Biochemist: A tryptophan sits in a loop at this site on our target, a VRR-NUC domain-containing protein from Burkholderiales. The binder is a nanobody, and numbering runs sequentially along each chain.

The target sequence is: MRDVEHAMQAAFVRWTSVCRIPEIELSHAVPNGGQRSKATAGRLKAEGVKPGVPDWQWPVARGGYIGLAIEFKSPGEGPTKEQRDRINALQMAGWLAVLCWDWEAASRVVKGYAGMIKLEFS

The starting nanobody is: QVQLVESGGGLVQAGGSLRLSCAASGRTLNIGSIGWFRQAQGKEREFVATINRITGEIYYTNSVKGRFTISRDDATNTVYLQMNSLKPEDTAIYYCAAEPAYEMEVSTSEEDYDYWGQGTQVTVSS

The predicted pose of the binder on its target:
Amino acid sequence: MRDVEHAMQAAFVRWTSVCRIPEIELSHAVPNGGQRSKATAGRLKAEGVKPGVPDWQWPVARGGYIGLAIEFKSPGEGPTKEQRDRINALQMAGWLAVLCWDWEAASRVVKGYAGMIKLEFS
Amino acid sequence: QVQLVESGGGLVQAGGSLRLSCAASGRTLNIGSIGWFRQAQGKEREFVATINRITGEIYYTNSVKGRFTISRDDATNTVYLQMNSLKPEDTAIYYCAAEPAYEMEVSTSEEDYDYWGQGTQVTVSS
């Protein structure tokens, strides 16, 4: 359950370390899991941690988007309400925010996104 | 808000060719896949072909593989369906349809397509 999503995301992150796509090093994971005590949950909320934030983000602009966000899901699972709400909000803000049920699908999204026209500044 | 406009339908003899176009406008960044469905008189609407705008993945229904080719022009937000070796069984209203971007799994089910064009008639005579 959580082990499946962890393995999936870990495999994807290993792929990003060897895929040789320009600027991929600017991507990052968002740690969303782990056990929570009331005290720990309260401290994290006070520090601005929010539910439903996608697991992985690549804040580089391509093809009219300002960034790429990927949420990993175990096969047969859909997004939580918090995840749906966050994904919709990110898309309204100009992100490509998507769900992936395996790491190979996520790699195809990254390749497609990376191939979009990069905005040139001069 | 996405608008889809089909063009290129018409009457053609069996064995002939026709090229359909689907121009997308509005919030086109919200589009994941754009594809084609068709509905023959007296039949349910069926999937024909689709292309994912992000990944470039293409799917065809079995009856059109090898005869139809879907392609895209990102600069004009236009998707094309090149239909070769047309048969009378291909006679139908062809609809352009688009799927939202947030699910990257390409669907062949019309229920997953939120945006639809008005349709263009293709008639293949024997």
């Amino acid at each position: 359950m959580r082990d499946v999503e962890h393995a999936m995301q870990a495999a994807f992150v290993r792929w990003t370390s060897v895929c040789r796509i320009p600027e991929i090093e600017l991507s990052h994971a968002v740690p969303n899991g782990g056990q929570r005590s009331k005290a720990t949950a309260g401290r994290l909320k006070a520090e601005g941690v929010k539910p439903g934030v996608p697991d992985w983000q690549w804040p580089v602009a391509r093809g009219g988007y300002i960034g790429l966000a990927i949420e990993f899901k175990s096969p047969g699972e859909g997004p939580t309400k918090e995840q749906r709400d966050r994904i919709n909000a990110l898309q309204m803000a100009g992100w490509l925010a998507v769900l992936c049920w395996d790491w190979e699908a996520a790699s195809r999204v990254v390749k497609g996104y990376a191939g979009m026209i990069k905005l040139e500044f001069s | 808000q996405v608008q889809l406009v089909e063009s290129g339908g018409g009457l053609v003899q069996a064995g002939g060719s026709l090229r359909l176009s689907c121009a997308a406008s509005g919030r086109t960044l919200n589009i994941g896949s754009i594809g084609w469905f068709r509905q023959a008189q007296g039949k349910e609407r069926e999937f024909v072909a689709t292309i994912n705008r992000i990944t470039g993945e293409i799917y065809y229904t079995n009856s059109v593989k090898g005869r139809f080719t879907i392609s895209r022009d990102d600069a004009t937000n236009t998707v094309y369906l090149q239909m070769n070796s047309l048969k009378p069984e291909d006679t139908a209203i062809y609809y352009c349809a688009a799927e939202p971007a947030y699910e990257m799994e390409v669907s062949t089910s019309e229920e997953d397509y939120d945006y639809w064009g008005q349709g263009t008639q293709v008639t293949v005579s024997s």

Structural biologist: All the structures and binding outcomes here are computational estimates, and none has been measured. Each mutant is compared with the template, the best design so far.

Biochemist: What comes of R to H at position 53 with I to Y at position 54, in the binder's CDR2 loop?

Structural biologist: The pair is predicted to be strongly deleterious. In the template, R53 hydrogen-bonds to target Y65, while I54 rests against target Y65, L96 and M116. The mutant cannot be placed reliably, and neither replacement can be blamed alone.

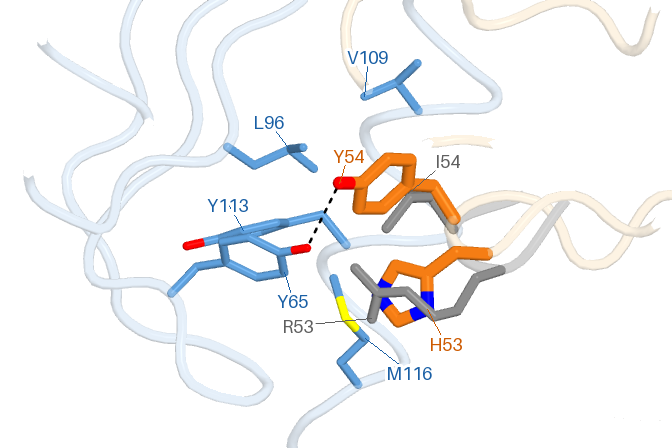
R to H at position 53 and I to Y at position 54, with old side chains gray, new ones orange, and target Y65, L96 and M116 blue. Throughout, dashed lines are the polar contacts of just the one model drawn; the description keeps to bonds found in a majority of the models.

Biochemist: And L to W at position 29, in CDR1, with R to V at position 53?

Structural biologist: This mutant is far less likely to bind, by the model. L29 lies against target loop residues G64 and Y65, with a backbone hydrogen bond to Y65. Tryptophan may crowd that loop, and valine's side chain cannot hydrogen-bond, but no dependable complex emerges to test either idea.

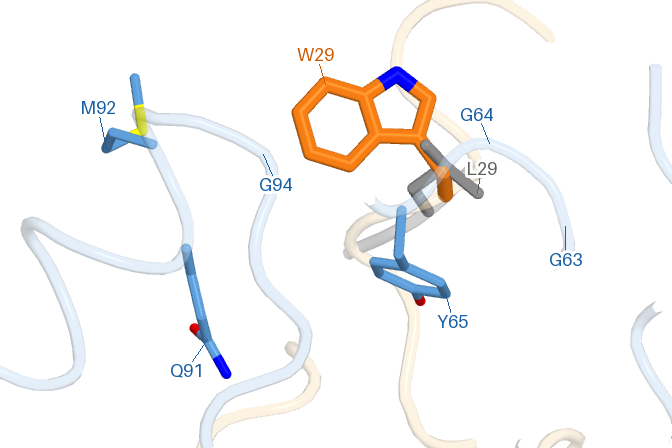
L to W at position 29, with target G64, Y65 and M92.

Biochemist: What about M to I at position 104, in CDR3?

Structural biologist: It is predicted to be beneficial and enters the template. Methionine touches target V98 and V109; isoleucine keeps V109, which binder I54 now also reaches. A stiffer, branched side chain may fit better between the target's strand and helix.

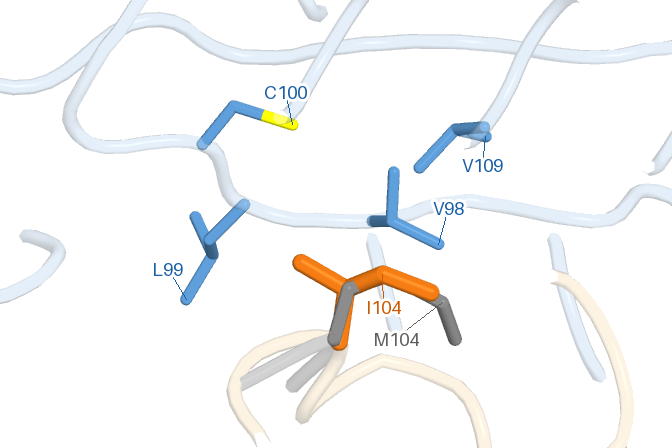
M to I at position 104, with target V98, C100 and V109.

Biochemist: How does L to A at position 29 fare with E to M at position 57, in CDR2?

Structural biologist: It underperforms badly in silico, with no settled binding mode. Alanine offers less surface to target G64 and Y65, and methionine cannot reproduce E57's salt bridge to target R108. Either loss could be responsible.

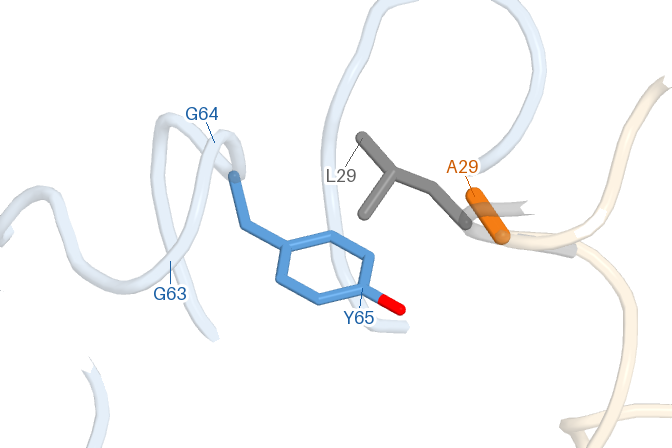
L to A at position 29, with target G63, G64 and Y65.

Biochemist: And R to S at position 53 alone?

Structural biologist: That is predicted to diminish binding sharply, leaving the nanobody's placement uncertain. Serine is probably too short to make arginine's hydrogen bond to target Y65.

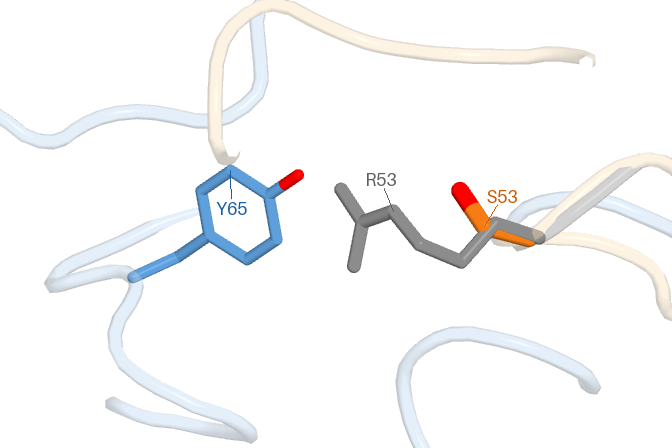
R to S at position 53, with target Y65.

Biochemist: What does I to K at position 54 do?

Structural biologist: The modelled interaction gets much weaker. I54 now sits on target L96, V109 and M116, a hydrophobic patch where burying a charge would presumably be costly. The lysine mutant finds no convincing arrangement.

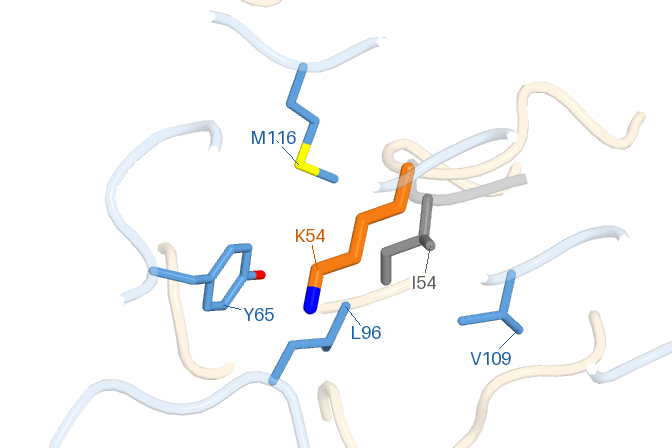
I to K at position 54, overlaid on the template's pose, with target L96, V109 and M116.

Biochemist: And I to L at position 54?

Structural biologist: Binding becomes far less likely, by the model. Leucine is similarly hydrophobic, so target L96, V109 and M116 may require isoleucine's shape, branched next to the backbone. Without a trustworthy mutant complex, that remains an inference.

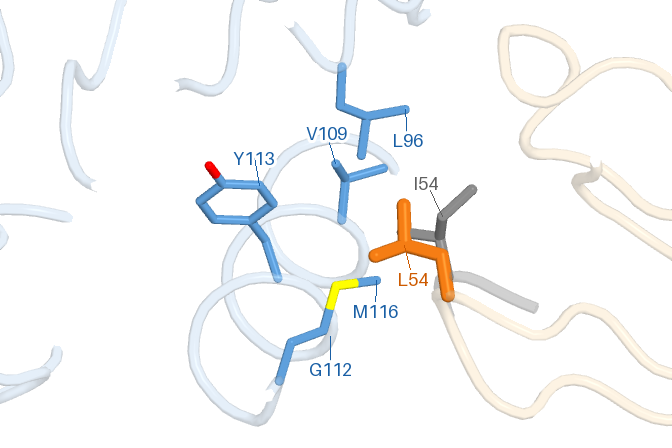
I to L at position 54, with target L96, V109 and M116.

Biochemist: What about E to R at position 105, in CDR3?

Structural biologist: This is predicted to boost binding and is carried forward. Both side chains lie against the target's loop tryptophan, W101, but glutamate also sits near the negative target D102, a repulsion arginine plausibly relieves. Binder E103 gains contact with W101, and backbone hydrogen bonds appear from binder A101 to target Q91 and from binder I104 to target L99.

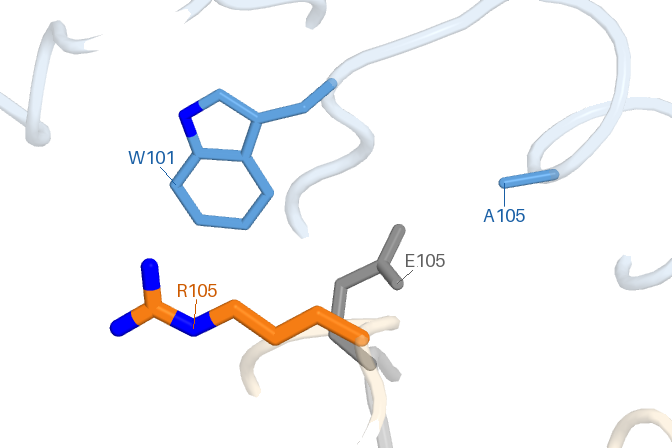
E to R at position 105, with target W101 and A105.

Biochemist: How about I to V at position 104?

Structural biologist: It underperforms in silico. In the current template, I104 touches target V98, C100 and V109 and pairs with the L99 backbone. Valine keeps all of these, so the contacts do not explain the drop; perhaps it fills the space less fully.

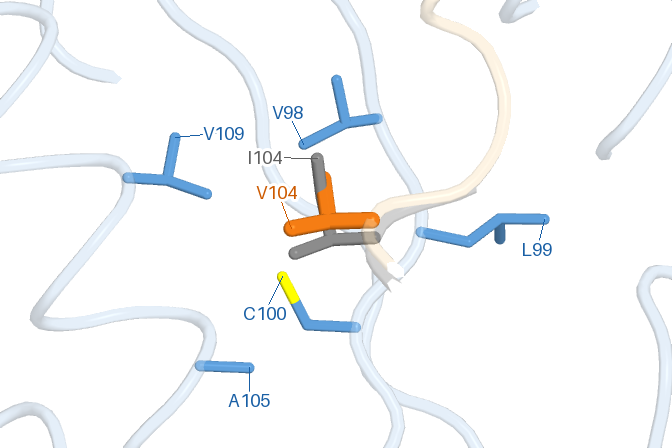
I to V at position 104, with target V98, C100 and V109.

Biochemist: And L to F at position 29 with I to L at position 104?

Structural biologist: Together they are predicted to be highly deleterious, and the new contacts cannot be assigned. A ring might disturb the fit at target G64 and Y65, or altered branching the fit at target V98, C100 and V109.

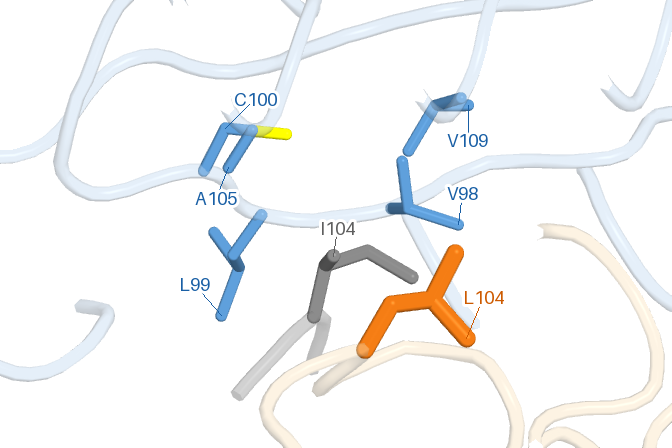
I to L at position 104, with target V98, C100 and V109.

Biochemist: What happens with I to L at position 54 plus T to G at position 55?

Structural biologist: The modelled interaction weakens greatly, with no clear orientation on the target. Glycine removes the side chain that leans on target helix residues R108 and V109. Leucine alone already fares very poorly, though, so glycine's share is unknown.

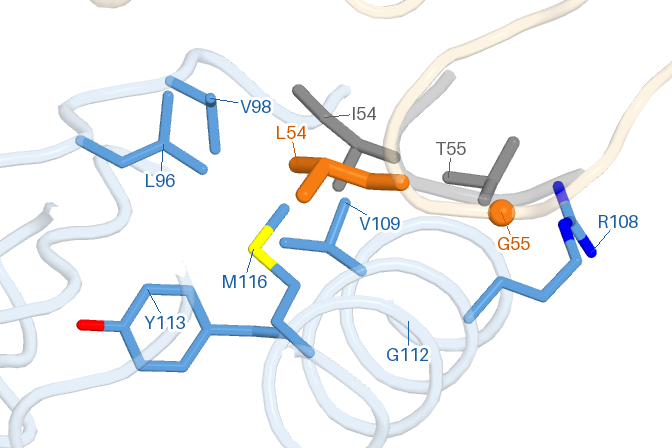
I to L at position 54 and T to G at position 55, with target L96, R108 and V109.

Biochemist: And A to Y at position 101, in CDR3?

Structural biologist: By the model, that mutant is much less likely to bind. A101 hydrogen-bonds to target Q91 through its backbone, and such a close approach may leave no room for a ring. The mutant's structure is too uncertain to confirm this.

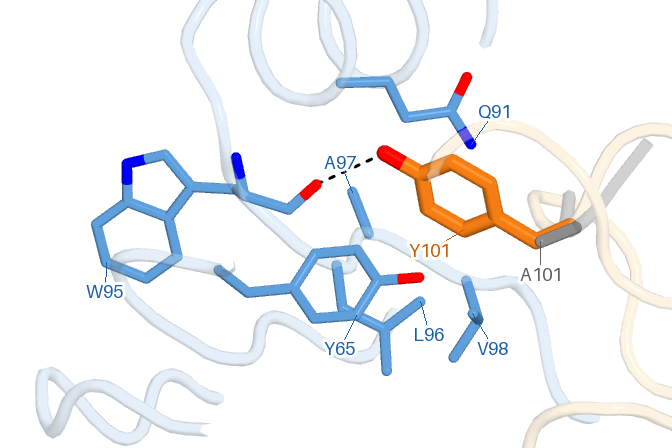
A to Y at position 101, with target Q91, L96 and A97.

Biochemist: What of N to R at position 30, in CDR1?

Structural biologist: It outperforms in silico and becomes the template. Asparagine has no consistent partner, whereas the longer arginine just grazes target N88, Q91 and M92. Extra reach may help, although such light contacts are a thin explanation.

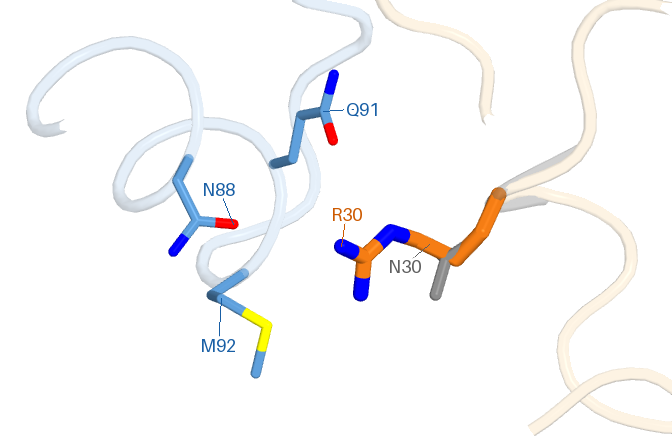
N to R at position 30, with target N88, Q91 and M92.

Biochemist: And E to D at position 57 with Y to T at position 102, in CDR3?

Structural biologist: The modelled interaction gets stronger, and both are kept. Aspartate preserves the packing and salt bridge with target R108. Threonine loses tyrosine's contact with target I87 but retains the backbone hydrogen bond to target L99. These contacts do not account for the gain, and neither replacement can take sole credit.

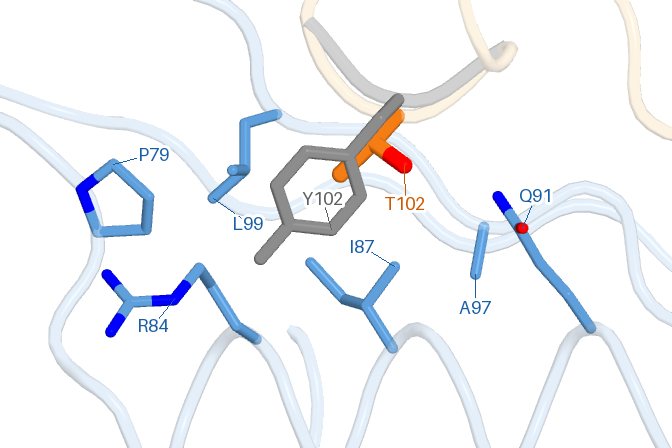
Y to T at position 102, with target I87, Q91 and L99.

Biochemist: How does I to T at position 54 do?

Structural biologist: It is predicted to diminish binding. Isoleucine touches target L96 and V109, while threonine holds only V109, though binder T102 picks up target I87. Threonine shares isoleucine's branching, which may explain a milder setback than leucine's, but it is smaller and more polar.

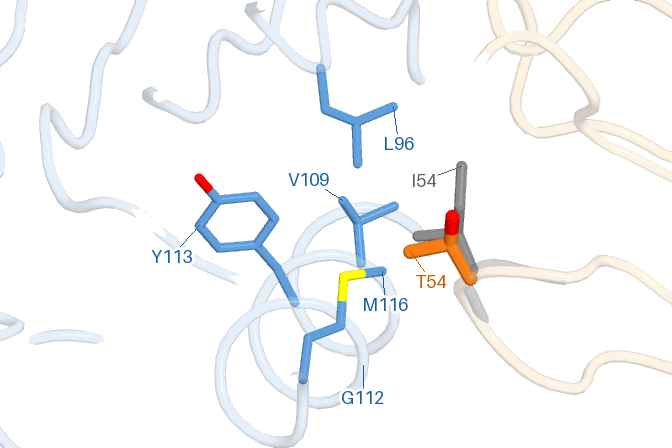
I to T at position 54, with target L96 and V109.

Biochemist: And I to F at position 104?

Structural biologist: It underperforms by a wide margin in silico. Phenylalanine keeps target V98, V109 and the backbone bond to L99, but loses C100. The ring probably suits this space poorly.

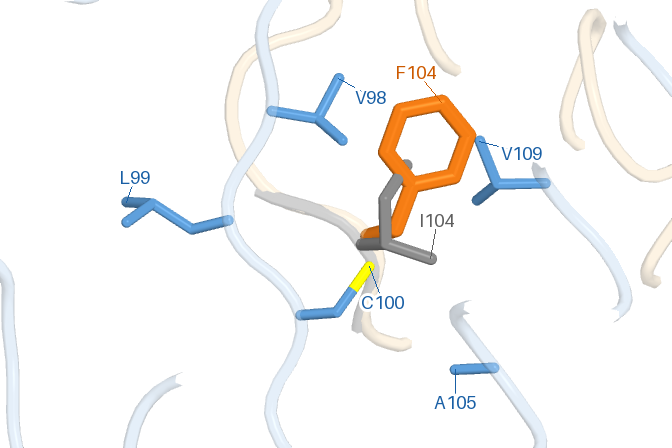
I to F at position 104, with target V98, C100 and V109.

Biochemist: Which design is best overall?

Structural biologist: The template carrying R30, D57, T102, I104 and R105. By the model it is far more likely to bind than the starting nanobody, and its interface is confidently predicted.

Its sequence is: QVQLVESGGGLVQAGGSLRLSCAASGRTLRIGSIGWFRQAQGKEREFVATINRITGDIYYTNSVKGRFTISRDDATNTVYLQMNSLKPEDTAIYYCAAEPATEIRVSTSEEDYDYWGQGTQVTVSS

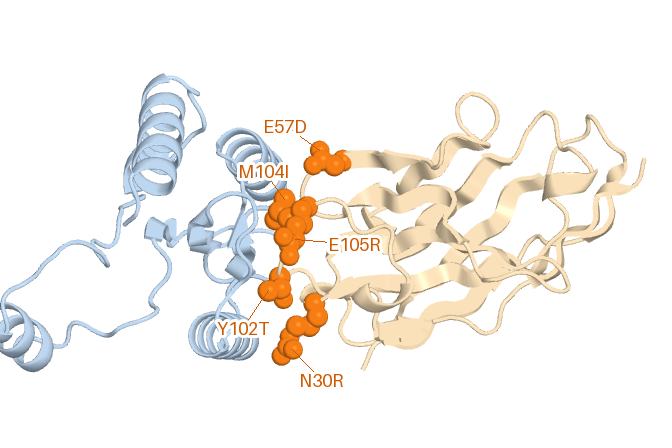
The whole final complex, with the target pale blue, the binder pale orange and side chains that differ from the start as orange spheres.

Biochemist: So what does this target want from a binder?

Structural biologist: The predictions favor closely fitted hydrophobic side chains: isoleucine at binder position 54 against target L96 and V109, and at 104 against target V98, C100 and V109. Binder positions 102 and 104 pair with the target strand at L99 through their backbones, and 102 needs no ring.

Around that core, they favor arginine at 53 for target Y65, an acid at 57 for target R108, arginine at 30 against target M92, and arginine over glutamate at 105, near target W101 and D102. Binder L29 and T55 seem worth keeping, though neither is replaced in isolation. They disfavor a shorter side chain at 53, charge or polarity at 54, bulk at 101, and even modest departures from isoleucine's shape at 54 or 104.